Our target is the Blue (type 1) copper domain-containing protein from Pseudomonadota.

Target: MNRIIPLVILVLFSTNGFSAASHSQLEHDFGKPGDADKVSRIIKLTQVDNMFLPAEVTVTEGETVRFVVKNGGNHKHEMLISSMAELKKAANMRRMYPDKEHTEAYLLQLEPGEQKELVWQFSTAGTVDFACPLPGHFKKMRGKIIVEKK

Starting binder: QDELDDFSDDDLKKLIDDLREQMKQVVEFFFKDVKKPGYEKEKEKILNEADKEFDRIKSKPDKDKKAAKALMQAAFKRWQKLQERLQKKLQQ

Predicted complex (target, then binder):
Amino acid sequence: MNRIIPLVILVLFSTNGFSAASHSQLEHDFGKPGDADKVSRIIKLTQVDNMFLPAEVTVTEGETVRFVVKNGGNHKHEMLISSMAELKKAANMRRMYPDKEHTEAYLLQLEPGEQKELVWQFSTAGTVDFACPLPGHFKKMRGKIIVEKK
Amino acid sequence: QDELDDFSDDDLKKLIDDLREQMKQVVEFFFKDVKKPGYEKEKEKILNEADKEFDRIKSKPDKDKKAAKALMQAAFKRWQKLQERLQKKLQQ
Repeated sequence: MNRIIPLVILVLFSTNGFSAASHSQLEHDFGKPGDADKVSRIIKLTQVDNMFLPAEVTVTEGETVRFVVKNGGNHKHEMLISSMAELKKAANMRRMYPDKEHTEAYLLQLEPGEQKELVWQFSTAGTVDFACPLPGHFKKMRGKIIVEKK
Repeated sequence: QDELDDFSDDDLKKLIDDLREQMKQVVEFFFKDVKKPGYEKEKEKILNEADKEFDRIKSKPDKDKKAAKALMQAAFKRWQKLQERLQKKLQQ
């Protein structure tokens, strides 16, 4: 009797098709999509209306982390990982164009009760910000990832 | 909020009850799939401590925006420390 669970790694077929490199999607100072096979830590985060718990986490430069995020609130929330300058731009876009779809690799969108995951590799020591940029949420719903040097 | 000028005591109590339910869901999330002996007792202890803190906040007839905010933040700070413990235990 074997327990053949062939690992079906669904390789994310983001199709590496090429496309001419999307300007801001290929490289980011705060990191890049991580390889699920190289995850060293799992960090659970929760959302309530309107706060992240915890609002500050610490990782190590070069580390690949799996964030597991649950929306325990009664409203839709997002978790967007970026710089504060880009988070402010994202908040303005949501306010001005509330029906626009967003597909960034560093974005999670969660309805009440949902749980989603994001695998990210942090390449540069420093502070990385995250927030819910939805209208009315952004000023109070923020957090930080402290990336410590090796 | 700066919109608390006419915030009734009933409105504050409803906000506190809503936060209590959300924290209950957060605790359930962190203890989901935990099967070690003693974790159910730890979960109950955490929920009871959270309930006591929310009951204490709710029992204060305080319409001061600053005081209400500080009390809510104190409850969430206890939760933040608990969440750090839970993440550590889950990594084992």

Everything here about structure and binding is a computer prediction; none of it has been measured.

In the first round the swap is F29R, on the binder's helix 1. Predicted affinity class for F29R: badly compromised. In the starting design, F29 lies against the target's K44, T46, V68, K70 and Q115, and its backbone hydrogen-bonds to K44. With arginine, the model no longer settles on a placement for this residue. A likely reason is charge: arginine is positive, and so are two of those neighbours, K44 and K70. The starting design remains the incumbent.

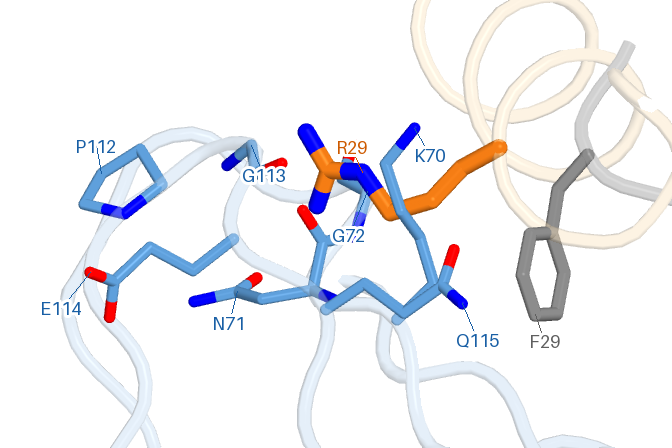
F29R laid onto the earlier design's pose, with the old side chain in gray, the new one in orange and the target's K70, N71, G72, P112, G113, E114 and Q115 in blue. The close-ups each come from a single predicted structure, whose polar contacts are dashed; the discussion ignores those that don't recur across predictions.

Next come two swaps on helix 3, F76E and Q91Y. Once they are in the sequence, affinity is predicted to be about the same, so the incumbent stays. F76 sits against the target's M51, and E76 still does. Q91's side chain hydrogen-bonds to the backbone of the target's I42; Y91 gives that up and rests on I9 instead. The whole pose shifts, so the contacts can't tell us how the two swaps balance out.

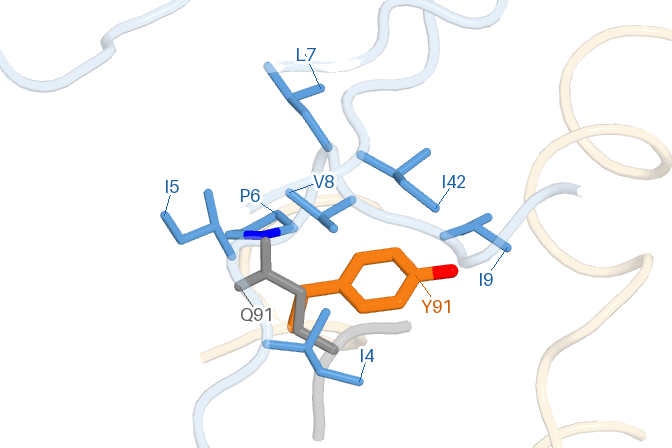
Q91Y, with the target's I4, I5, P6, L7, V8, I9 and I42.

This round pairs Q22H with V26Y, both on helix 1. Engagement of the target by this variant is predicted to wane, and the incumbent holds. Q22 nestles against the target's V48, D49, G72 and G73, and hydrogen-bonds to D49, at both its backbone and its side chain. V26 touches T46. Neither replacement gets a placement the model trusts. Size may be part of it, since tyrosine is much bulkier than valine, but the round can't separate the two swaps.

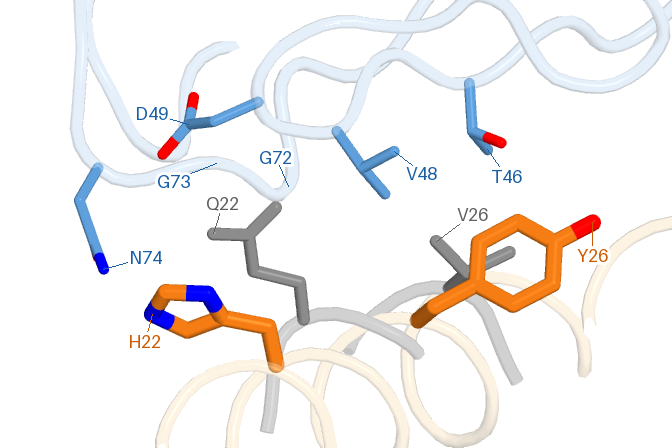
Q22H and V26Y laid onto the earlier design's pose, with the target's T46, V48, D49, G72, G73 and N74.

Now F29G and F30L, neighbours on helix 1. Incorporating them is predicted to reduce affinity, and we keep the incumbent. We've met F29's contacts already; F30 adds its own against the target's K44 and T46. Both new residues lose a reliable placement. Glycine has no side chain to cover the target with, which probably hurts, though F30L may share the blame.

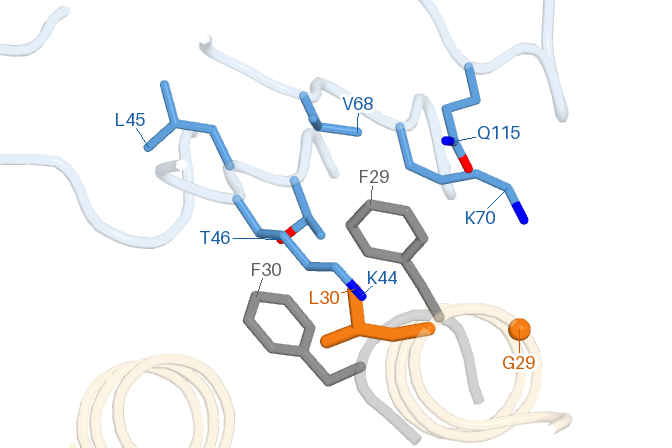
F29G and F30L laid onto the earlier design's pose, with the target's K44, L45, T46, V68, K70 and Q115.

Back to helix 3 for Q87M and Q91S. Predicted affinity class for the pair: essentially unaltered, so no change of incumbent. Q87 touches the target's K44 and its side chain hydrogen-bonds to that residue's backbone, while Q91 bonds to the backbone of I42. After the swaps, neither position holds a lasting contact. Losing all that at so little predicted cost suggests these hydrogen bonds contribute little here.

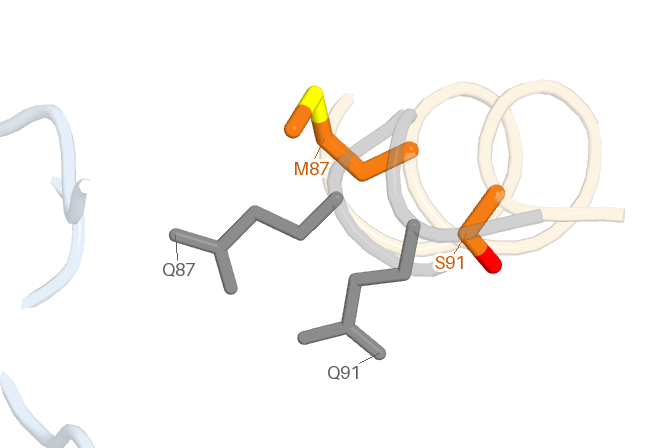
Q87M and Q91S, with the old binder laid onto the new pose; no target residue is close enough to be drawn.

The next pair is Q1M, in the loop at the start of the chain, and V26A on helix 1. Once both are in the sequence, affinity is predicted to be much higher, and this variant becomes the incumbent. Residue 1 has no lasting contact before or after. A26, smaller than valine, still touches the target's T46. Elsewhere, Q91 gains a hydrogen bond to R41, while Q25 loses most of its contact with G72 and F29 lets go of T46. Those changes don't account for so large a gain, and we can't say which swap earns it.

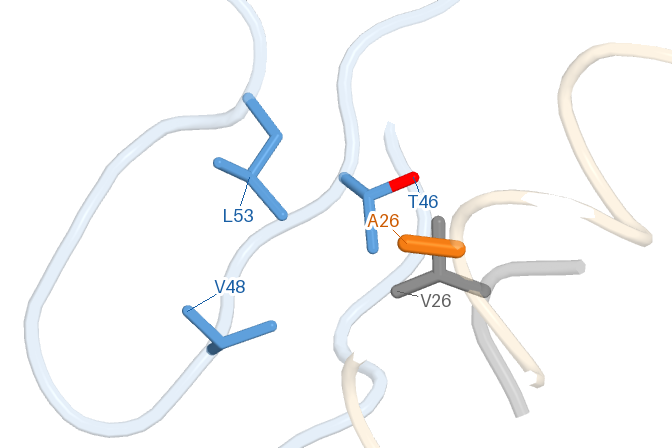
V26A, with the target's T46, V48 and L53.

One swap this time, Q25T on helix 1. Engagement of the target by the Q25T variant is predicted to intensify, and it takes over as incumbent. Q25 was only grazing the target's G72; T25, a shorter side chain, rests against K70. Over on helix 3, Q80 now meets A55, and E84 meets P54 and hydrogen-bonds to the backbone of E56, though W79 loses L53. Perhaps the smaller residue lets the binder settle differently, with helix 3 benefiting.

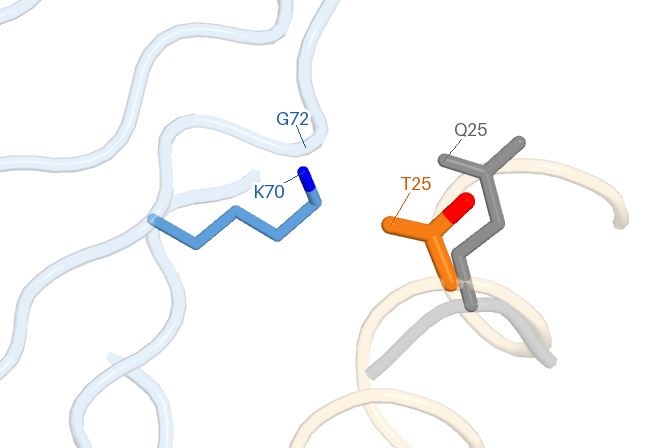
Q25T, with the target's K70 and G72.

Now L19M on helix 1 together with E84I on helix 3. Incorporating them is predicted to boost affinity, so we have a new incumbent. Position 19 just brushes the target's D49 either way. I84 gives up the hydrogen bond to E56's backbone but stays against P54, W79 regains L53, and Q80 loses A55. A greasy isoleucine plausibly suits a proline better than a charged glutamate does, but L19M came along too, so that credit is provisional.

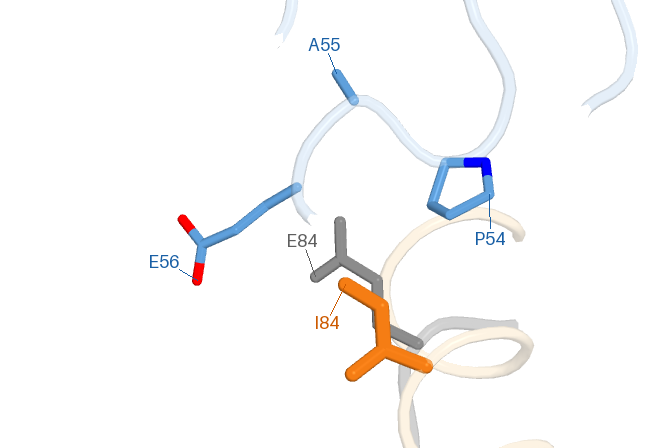
E84I, with the target's P54, A55 and E56.

We return to F29 with F29Y, plus K32F in the loop after helix 1. Predicted affinity class for the pair: severely compromised; the incumbent stays. F29 now touches the target's K44, L45, V68, K70 and Q115. Y29 keeps K44, K70 and Q115 but loses the other two, along with its backbone hydrogen bond to K44. K32's backbone bond to K44 goes as well, and T25 leaves K70. The binder's D33 does form a salt bridge with K44, evidently not enough to compensate. Tyrosine's extra polar group may sit badly beside V68, but K32F could matter just as much.

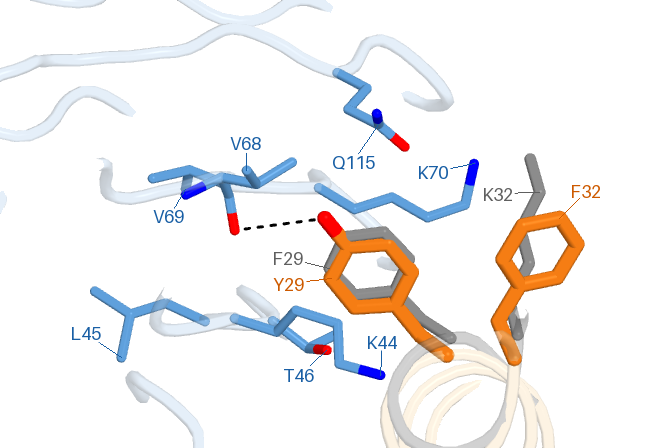
F29Y and K32F, with the target's K44, L45, T46, V68, V69, K70 and Q115.

Next, Q22V on helix 1 with K77R on helix 3. Once these are in the sequence, affinity is predicted to be lower, and the incumbent holds. V22 keeps the target's V48 but loses D49, both glycines and the hydrogen bonds, which a valine side chain cannot make. R77 merely skims M51, where K77 sat firmly. T25 also loses K70, and F30 its backbone bond to K44. The lost hydrogen bonds probably hurt, but the swaps came together.

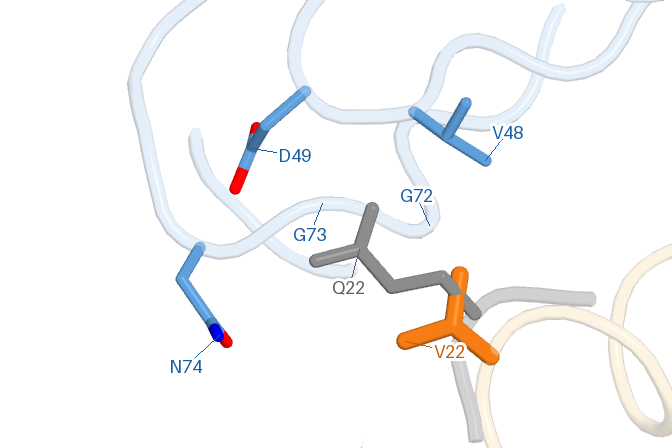
Q22V, with the target's V48, D49, G72, G73 and N74.

Two loop positions now, D2R and K32R. Engagement of the target by this variant is predicted to persist, about unchanged, so the incumbent remains. D2 just reaches the target's N50, and R2 has no lasting contact. R32 keeps the backbone bond to K44 and adds a hydrogen bond to Q115. One more polar contact brings no visible predicted gain, though D2R might be masking one.

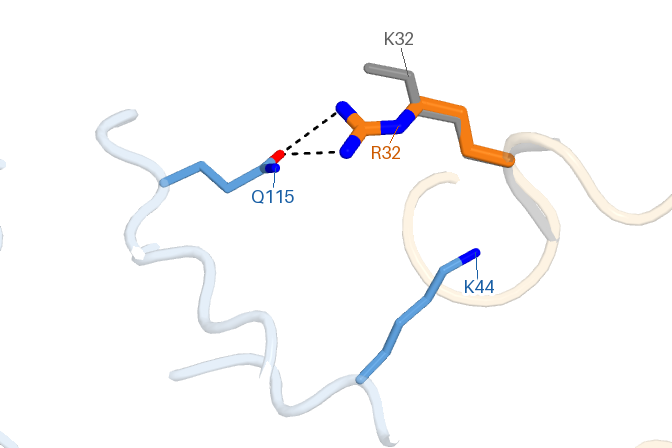
K32R, with the target's K44 and Q115.

F30E comes alone, on helix 1. Incorporating F30E is predicted to reduce affinity sharply, and the incumbent stays. F30's backbone hydrogen-bonds to the target's K44; E30 loses that and only skims K44 and P54. Also gone are K32's backbone bond to K44, T25's contact with K70 and F76's with V48. A26 picks up L53 and D33 a salt bridge with K44, to no avail. This spot seems to need a greasy side chain rather than a charged one, even with a lysine of opposite charge nearby.

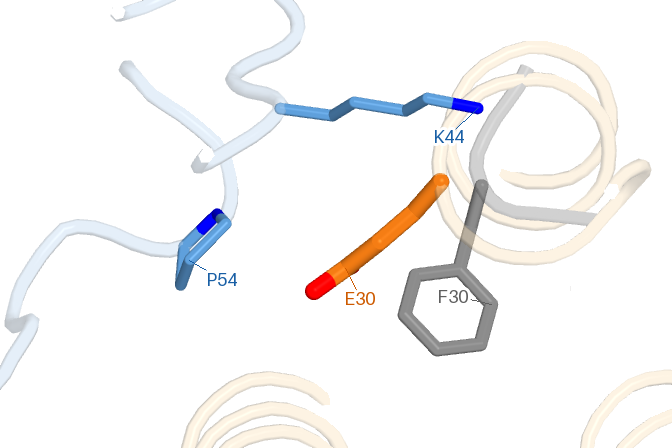
F30E, with the target's K44 and P54.

Same helix, with F29H and F31N. Predicted affinity class for the pair: heavily compromised; no new incumbent. Surprisingly, H29 keeps most of F29's contacts, adds T46, and hydrogen-bonds to the backbones of the target's L45 and V68. N31 loses F31's slight touch on K44, and both F30 and K32 lose their backbone bonds to K44. Position 29's own contacts don't explain the drop. One guess is that polar side chains are poor stand-ins for these phenylalanines.

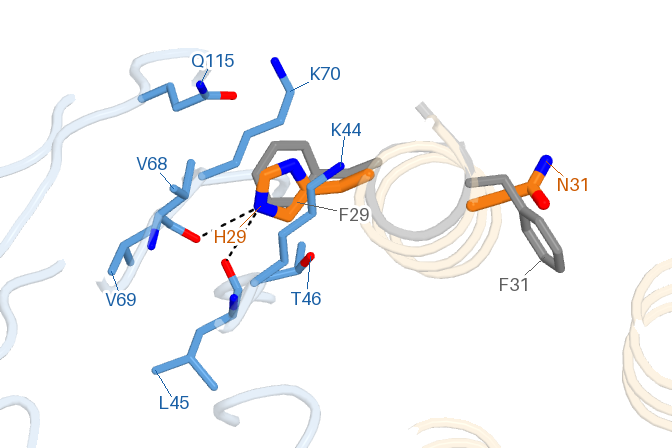
F29H and F31N, with the target's K44, L45, T46, V68, V69, K70 and Q115.

The next pair is F31D on helix 1 and K77L on helix 3. Once they are in the sequence, affinity is predicted to be far lower, and we stick with the incumbent. D31 has no lasting contact, and L77 loses the target's M51. F30 now leans on K44, yet its backbone bond there disappears, as does K32's. Aspartate's charge is a plausible culprit where a phenylalanine stood, but K77L may contribute.

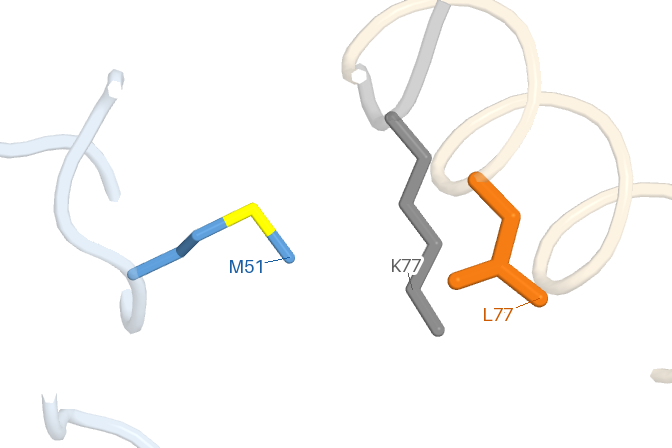
K77L, with the target's M51.

On to F76Y and Q83E, both on helix 3. Engagement of the target by this variant is predicted to wane, and the incumbent keeps its place. In the incumbent, F76 meets the target's V48, M51 and L53; Y76 keeps the first two and loses L53. E83 stays against P54, just as Q83 did. Tyrosine's added polarity may cost something against leucine, though Q83E's share is unknown.

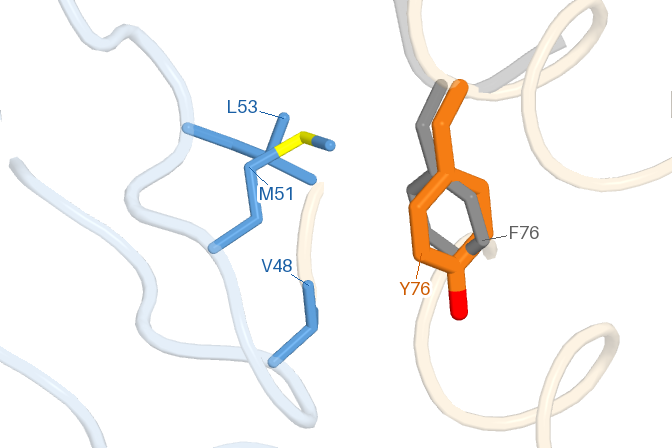
F76Y, with the target's V48, M51 and L53.

So the overall best is the variant that gained L19M and E84I, on top of Q1M, V26A and Q25T. It is predicted to bind far better than the starting design.

Best design: MDELDDFSDDDLKKLIDDMREQMKTAVEFFFKDVKKPGYEKEKEKILNEADKEFDRIKSKPDKDKKAAKALMQAAFKRWQKLQIRLQKKLQQ

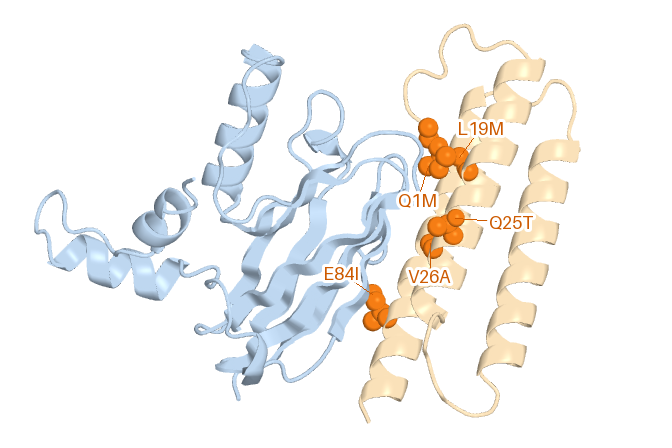
The whole complex, with the target in pale blue, the binder in pale orange, and the side chains that differ from the start as orange spheres.

What does this target want, then? The predictions favor a phenylalanine at 29, covering K44, L45, V68, K70 and Q115; arginine alone fails badly there, and glycine, tyrosine and histidine all do worse in company. They favor phenylalanine at 30 too, and a charge there is costly. Keep 31 greasy, more tentatively, since both polar swaps came with partners. At 22, glutamine's hydrogen bonds to D49 look worth keeping. Small residues appear to suit 25 and 26, with threonine at 25 the better supported. On helix 3, keep lysine at 77 against M51, and try a greasy residue at 84 against P54. Position 76 is less clear: glutamate was tolerated in the starting design, while tyrosine lost ground later, each time with a partner. Positions 87 and 91 look forgiving. Above all, avoid placing charge in the phenylalanine patch, and don't count on an extra hydrogen bond or salt bridge to pay for a lost greasy contact.